The surface this binder covers is mostly loops, with a few strand residues alongside, and it mixes exposed leucines and glycines with charged side chains. It belongs to a RICIN domain-containing protein from Amycolatopsis, and the binder is a 63-residue minibinder. All structures and binding effects here are computed, so however plausible, they remain predictions.

Target: MTKRKLLAGAVGALALASTMFTAAPASAAPATAPKPVQPVGYYAFGSYYFNGTKCIDEDSDDSRGDGRKVWTYNCNGSYNQQWAIAPDGSIHSTNDGRCLSPSATGLGDPTPRLEGWGCNGRAEQQWVFYDDGTIRNRLLGTCIQFGLDQVNKKGVYTFVGQCNNLAPLQGWDAHYLHS

Starting binder: MKRITVTYPLPPLDEDPSPESSEKRQKFLASGLKAIPGYVAEKIESSEVDGQDYITITFKPED

Modelled complex:
């Protein structure tokens, strides 16, 4: 005759589930952490700080092989400002096929210069794009950034630095060009 | 002719790399590049085995 615990158990379980569901504030899952995205294809990378008027550029006047200078330069639509993003996260210059890398001789520096190097398939040449506009090095965990001391120049010194040191200096618009 | 090659396991990066884990890895690299008095790093290569990142440094005598 005491089967009423079946009702109490069922009601209690439903009430608890309903209470926890309705009591959970739907107040914004905080957009606290940026999330990775995976662009593939050909892109220009315009700086948000410069309102897209400066782009990541492999310096065509630099005659060096590996270690060719990469900087942030007035956007001009040329091949040295066009980059192929591969599925493995490598970023290839359409100018000479070199892979975007922090300076290979400067990997121990806190802010190594951005350069073009022969592609090697390794983590220092692989990048993760985030929905906050940062482009982060897979090996170092640092972000592509430019230096403020040259903002009035056509070309601005460009490097990787610690991401949460922030700045609007680490924000890039990955502008799709083609497949 | 007297090159020395050393391979180190790197300190891990966190899943969404925290600034702390990134800085720890960078400081480890900086120390490793100076680990052999009288030598300079000539070549630096990363590798990965079973989720563990390594760095291999080739040193040459300082001239």
């Amino acid at each position: 005759m005491t089967k009423r615990k079946l009702l109490a158990g069922a009601v209690g379980a439903l009430a608890l589930a309903s209470t926890m569901f309705t009591a959970a504030p739907a107040s914004a899952a905080p957009a606290t952490a940026p999330k990775p995205v995976q662009p593939v294809g050909y892109y220009a990378f315009g700086s948000y700080y410069f309102n897209g008027t400066k782009c990541i550029d492999e310096d065509s006047d630099d005659s060096r092989g590996d270690g060719r200078k990469v900087w942030t330069y007035n956007c001009n639509g040329s091949y040295n400002q066009q980059w192929a993003i591969a599925p493995d996260g490598s970023i290839h210059s359409t100018n000479d096929g070199r892979c975007l890398s922090p300076s290979a001789t400067g990997l121990g520096d806190p802010t190594p210069r951005l350069e073009g190097w022969g592609c090697n398939g390794r983590a220092e040449q692989q990048w993760v794009f985030y929905d906050d506009g940062t482009i982060r090095n897979r090996l170092l965990g640092t972000c592509i950034q430019f230096g403020l001391d040259q903002v009035n120049k056509k070309g601005v010194y460009t490097f990787v630095g610690q991401c949460n040191n922030l700045a609007p200096l680490q924000g890039w618009d990955a502008h799709y060009l083609h497949s | 002719m007297k090159r020395i090659t050393v391979t180190y396991p790197l300190p891990p990066l966190d899943e969404d790399p925290s600034p702390e884990s990134s800085e720890k890895r960078q400081k480890f690299l900086a120390s490793g590049l100076k680990a052999i008095p009288g030598y300079v790093a000539e070549k630096i290569e990363s590798s990965e085995v079973d989720g563990q990142d390594y760095i291999t440094i080739t040193f040459k005598p300082e001239d």

Initially, the binder's first helix lies along target residues D109, P110 and L139 to G141, while its second strand meets L107, R122 and E124. Each design modifies the best one so far, the incumbent.

Compared with the starting incumbent, the binder carrying D16P shows a large predicted gain in affinity. In this binder loop, aspartate only grazes target Y130, whereas proline rests against both Y130 and P34. Neighbouring binder residues E15 and P17 gain hydrogen bonds to target Y130 and R136. A rigid, nonpolar ring probably suits this patch and steadies the loop. P16 stays.

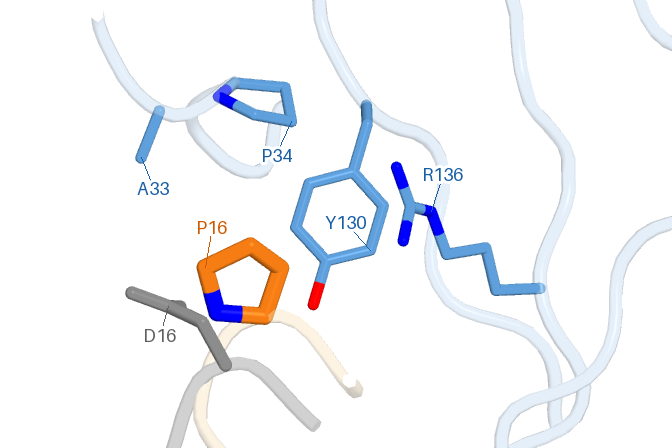
D16P near target P34, Y130 and R136, with the old side chain gray, the new one orange and target residues blue. In every panel, a dashed line is a polar contact in that particular model; the text follows the consensus of the predictions, so the two can differ.

The P16M variant is a drop, predicted to bind worse. Methionine still reaches target Y130 and trades P34 for A33, but binder E15 loses its hydrogen bond and L13 leaves target G141. That suggests proline's shape matters beyond being nonpolar.

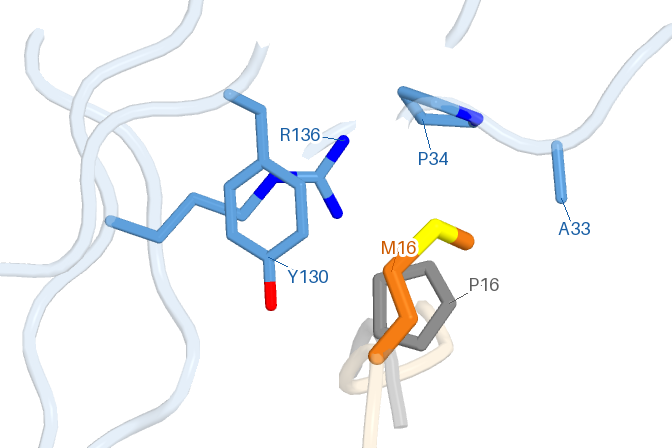
P16M with target A33, P34 and Y130.

In terms of predicted binding, P16W with E45Q and S46W is a big step backward. No reliable docking emerges. The changes replace the loop proline, neutralize the strand's partner for target R122 and put bulk where serine bonds to target E124. Any of them could be responsible.

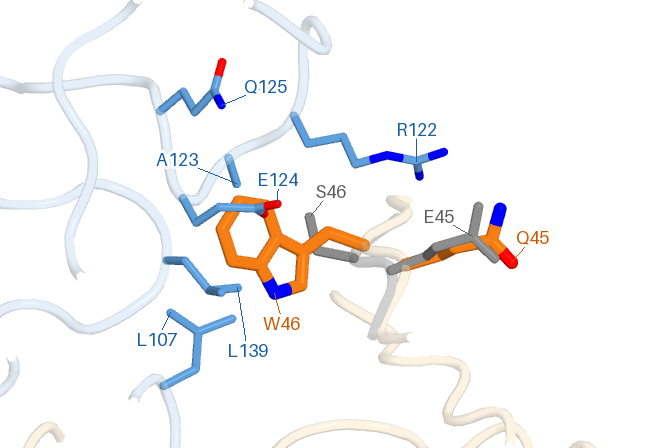
S46W and E45Q laid onto the earlier pose, near target R122, E124 and L139.

Against the incumbent, A30D shows a loss of predicted affinity. Both side chains at this helix position merely brush target G108, so the contacts don't explain it. An acid may be unwelcome near target D109.

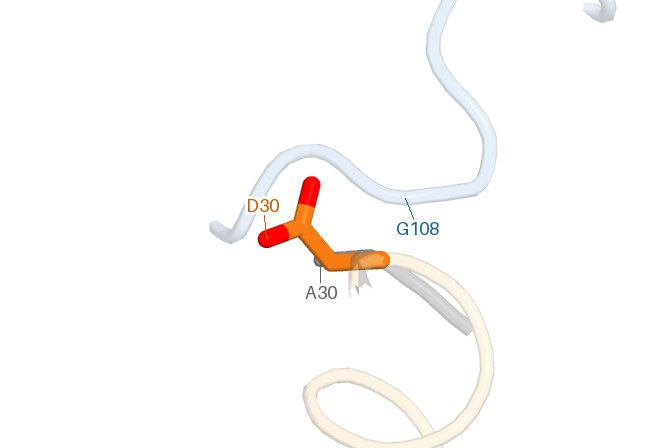
A30D beside target G108.

The S22G, L29A, E45D variant is rejected, with much weaker modelled binding. In the helix, G22 loses serine's close fit to target G141, and A29 no longer reaches G108. On the strand, D45 keeps the salt bridge to target R122 but sits near the like-charged E124. Lost packing and repulsion may both contribute.

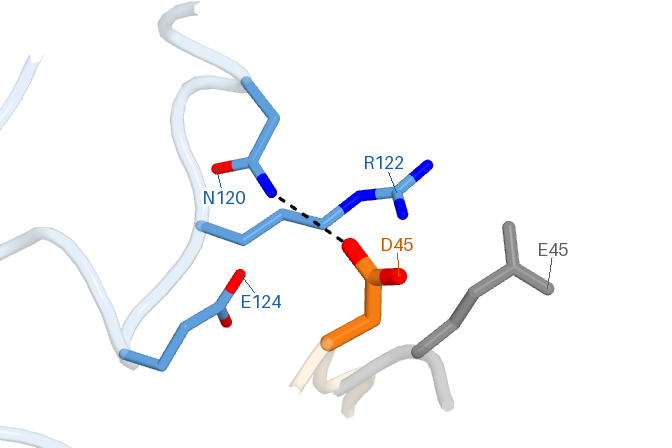
E45D among target N120, R122 and E124.

For predicted binding, A30S is an improvement. Serine skims target G108 just as alanine does, but binder Q26 rearranges, moving its hydrogen bonding to the G108 backbone and settling against D109 and P110. The benefit may therefore be indirect. S30 is carried forward.

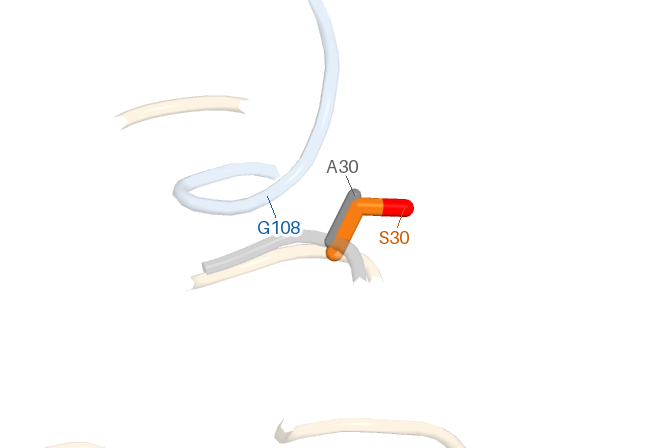
A30S beside target G108.

Relative to the incumbent, the binder with D14F, L29K and D53Y shows a steep loss of predicted affinity. It cannot be placed on the target with confidence. Loop residue D14 has no stable contact to lose, but K29 brings charge toward target L107 and L140, and Y53 gives up a strand salt bridge to target R138. Their effects can't be separated.

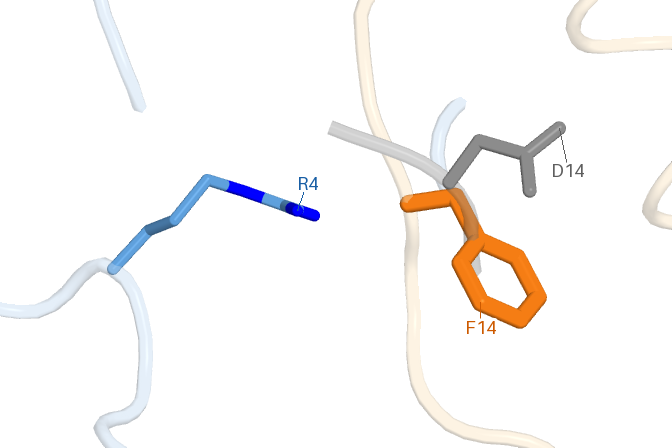
D14F laid onto the earlier pose, with target R4.

The F59Y variant is predicted to bind worse and is dropped. Neither residue on this third strand touches the target consistently, so the interface offers no explanation.

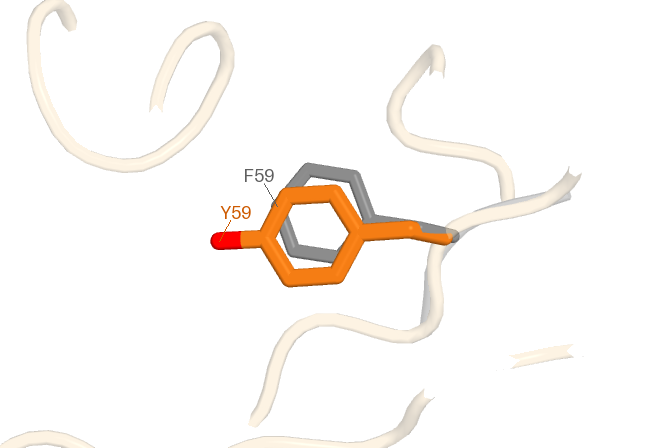
F59Y, with no target residue close enough to draw.

In modelled binding, Q26E is a major step backward. Glutamine bonds to the target's G108 backbone and lies against D109 and P110, while glutamate only grazes P110 and Q162. The binder repositions, and its loop loses contacts with target P34 and R136. Glutamate cannot donate that hydrogen bond and is probably repelled by D109.

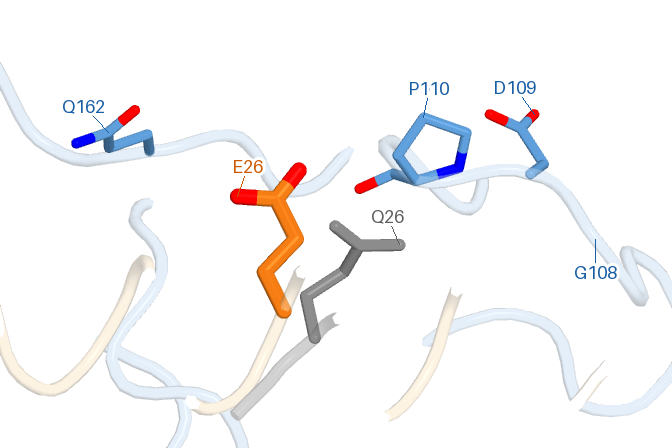
Q26E with target G108, D109, P110 and Q162.

Compared with the incumbent, the binder carrying Q26V, L29I and L33K shows a gain in predicted affinity. All are on the helix. V26 exchanges glutamine's hydrogen bond for nonpolar contact with target G108 and L140. I29 sits snugly against target L107 and G108, which leucine only skims. K33, replacing another loosely engaged leucine, bonds to the target's T105 backbone and forms a salt bridge with D109. Each looks chemically well matched, but none can be credited alone. Together they become the incumbent.

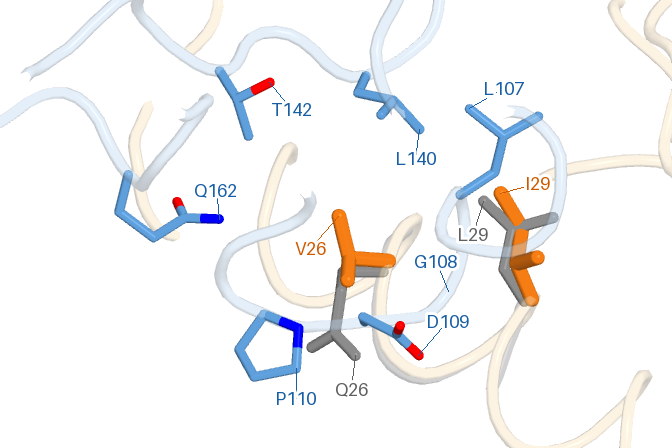
Q26V and L29I with target L107, G108 and L140.

The S46E variant is out, with far weaker predicted binding. Serine on the second strand hydrogen-bonds to target R122, A123 and E124. Glutamate keeps the A123 bond and the contact with L139, but loses the other bonds and sets its charge beside E124. Repulsion and extra length likely disturb the strand.

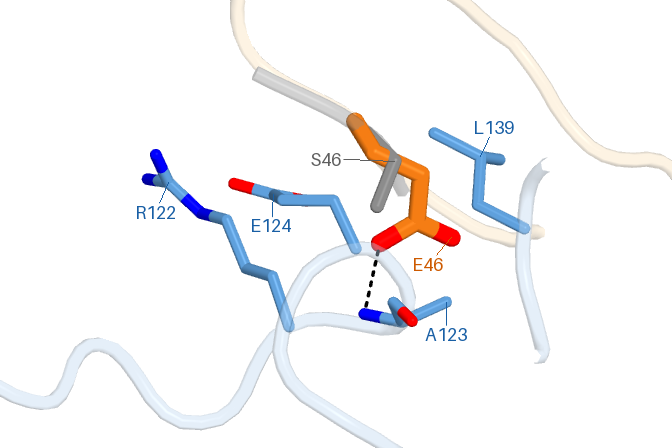
S46E with target R122, A123, E124 and L139.

As for predicted binding, E23G is a large step down. Glutamate makes only glancing contact with target Q162, yet the variant has no dependable bound arrangement. So faint a contact hardly explains this, and glycine may instead be destabilizing the helix.

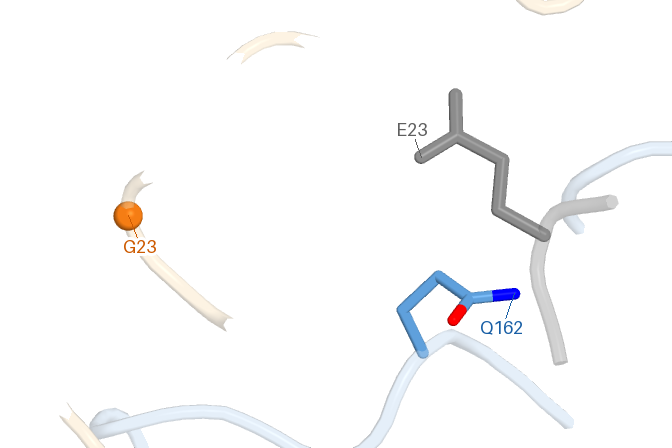
E23G laid onto the earlier pose, near target Q162.

Next to the incumbent, P17D shows a large loss of expected affinity. Proline lies against target G141 and its backbone bonds to R136, whereas aspartate's backbone bonds to Y130. The binder moves, pulling P16 off target Y130, L13 off L140 and V26 off G108. This proline, too, seems to hold the loop in register.

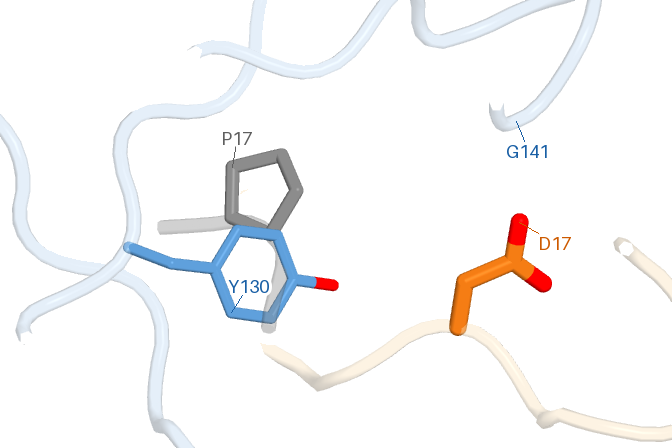
P17D with target Y130 and G141, the old binder laid onto the new pose.

The S30E variant is not kept, as it is predicted to bind worse. Both residues contact target G108, but binder E45 loses its salt bridge to R122 some distance away. As with A30D, negative charge near target D109 is a plausible cause.

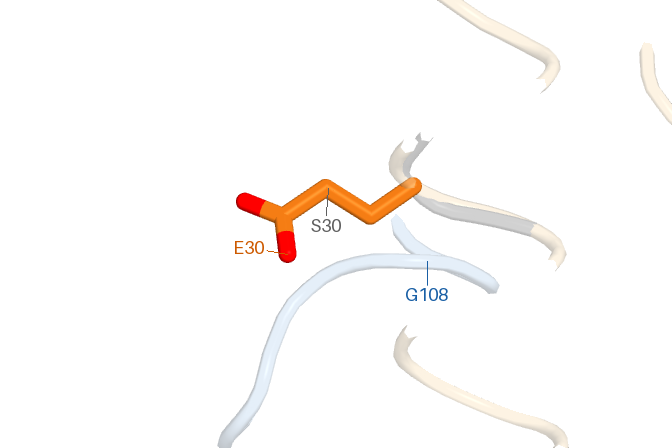
S30E beside target G108.

In terms of computed binding, R25F falls far behind the incumbent. Arginine reaches from the helix to hydrogen-bond with the target's L139 backbone, which phenylalanine's side chain cannot do, and no trustworthy complex results. Despite the nearby leucines, this spot appears to need a donor.

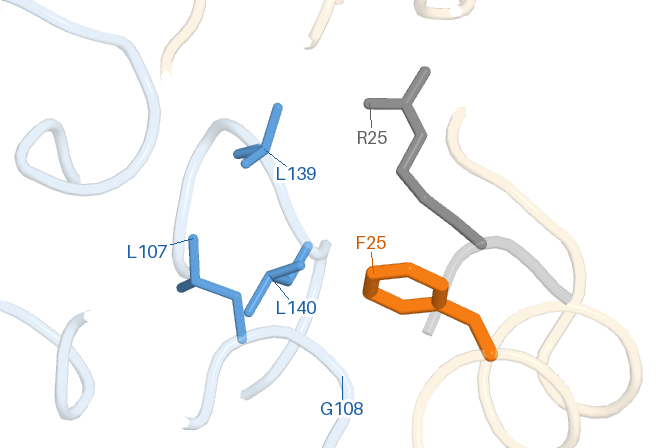
R25F laid onto the earlier pose, near target L107, L139 and L140.

The best design overall carries D16P, Q26V, L29I, A30S and L33K. It is predicted to bind far better than the start, with a confidently modelled interface.

Final binder: MKRITVTYPLPPLDEPPSPESSEKRVKFISSGKKAIPGYVAEKIESSEVDGQDYITITFKPED

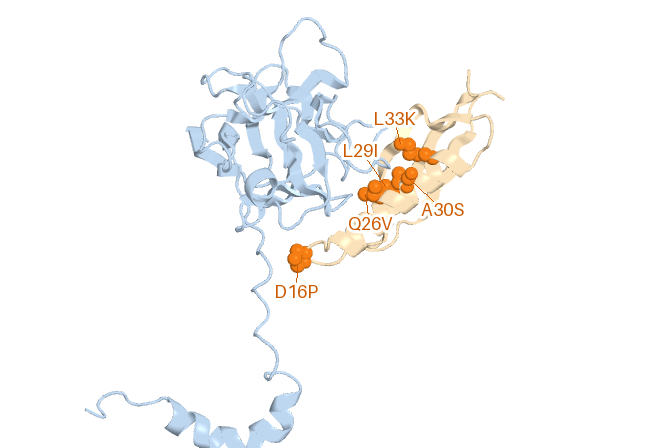
The final complex, with the target pale blue, the binder pale orange and side chains differing from the start as orange spheres.

The predictions favor prolines at binder positions 16 and 17, against target Y130 and G141. On the helix, they favor R25 as a donor to the target's L139 backbone and a small, uncharged serine at 30. They also favor, as a set, branched nonpolar residues at 26 and 29 over target L107, G108 and L140, with K33 facing D109. On the strand, the favored model has I44 against target L107, E45 paired with R122 and a small hydrogen-bonding serine at 46. Avoid acids at binder positions 17, 26, 30 and 46 and glycine at helix position 23, and don't assume that a residue away from the interface, such as F59, is free to change.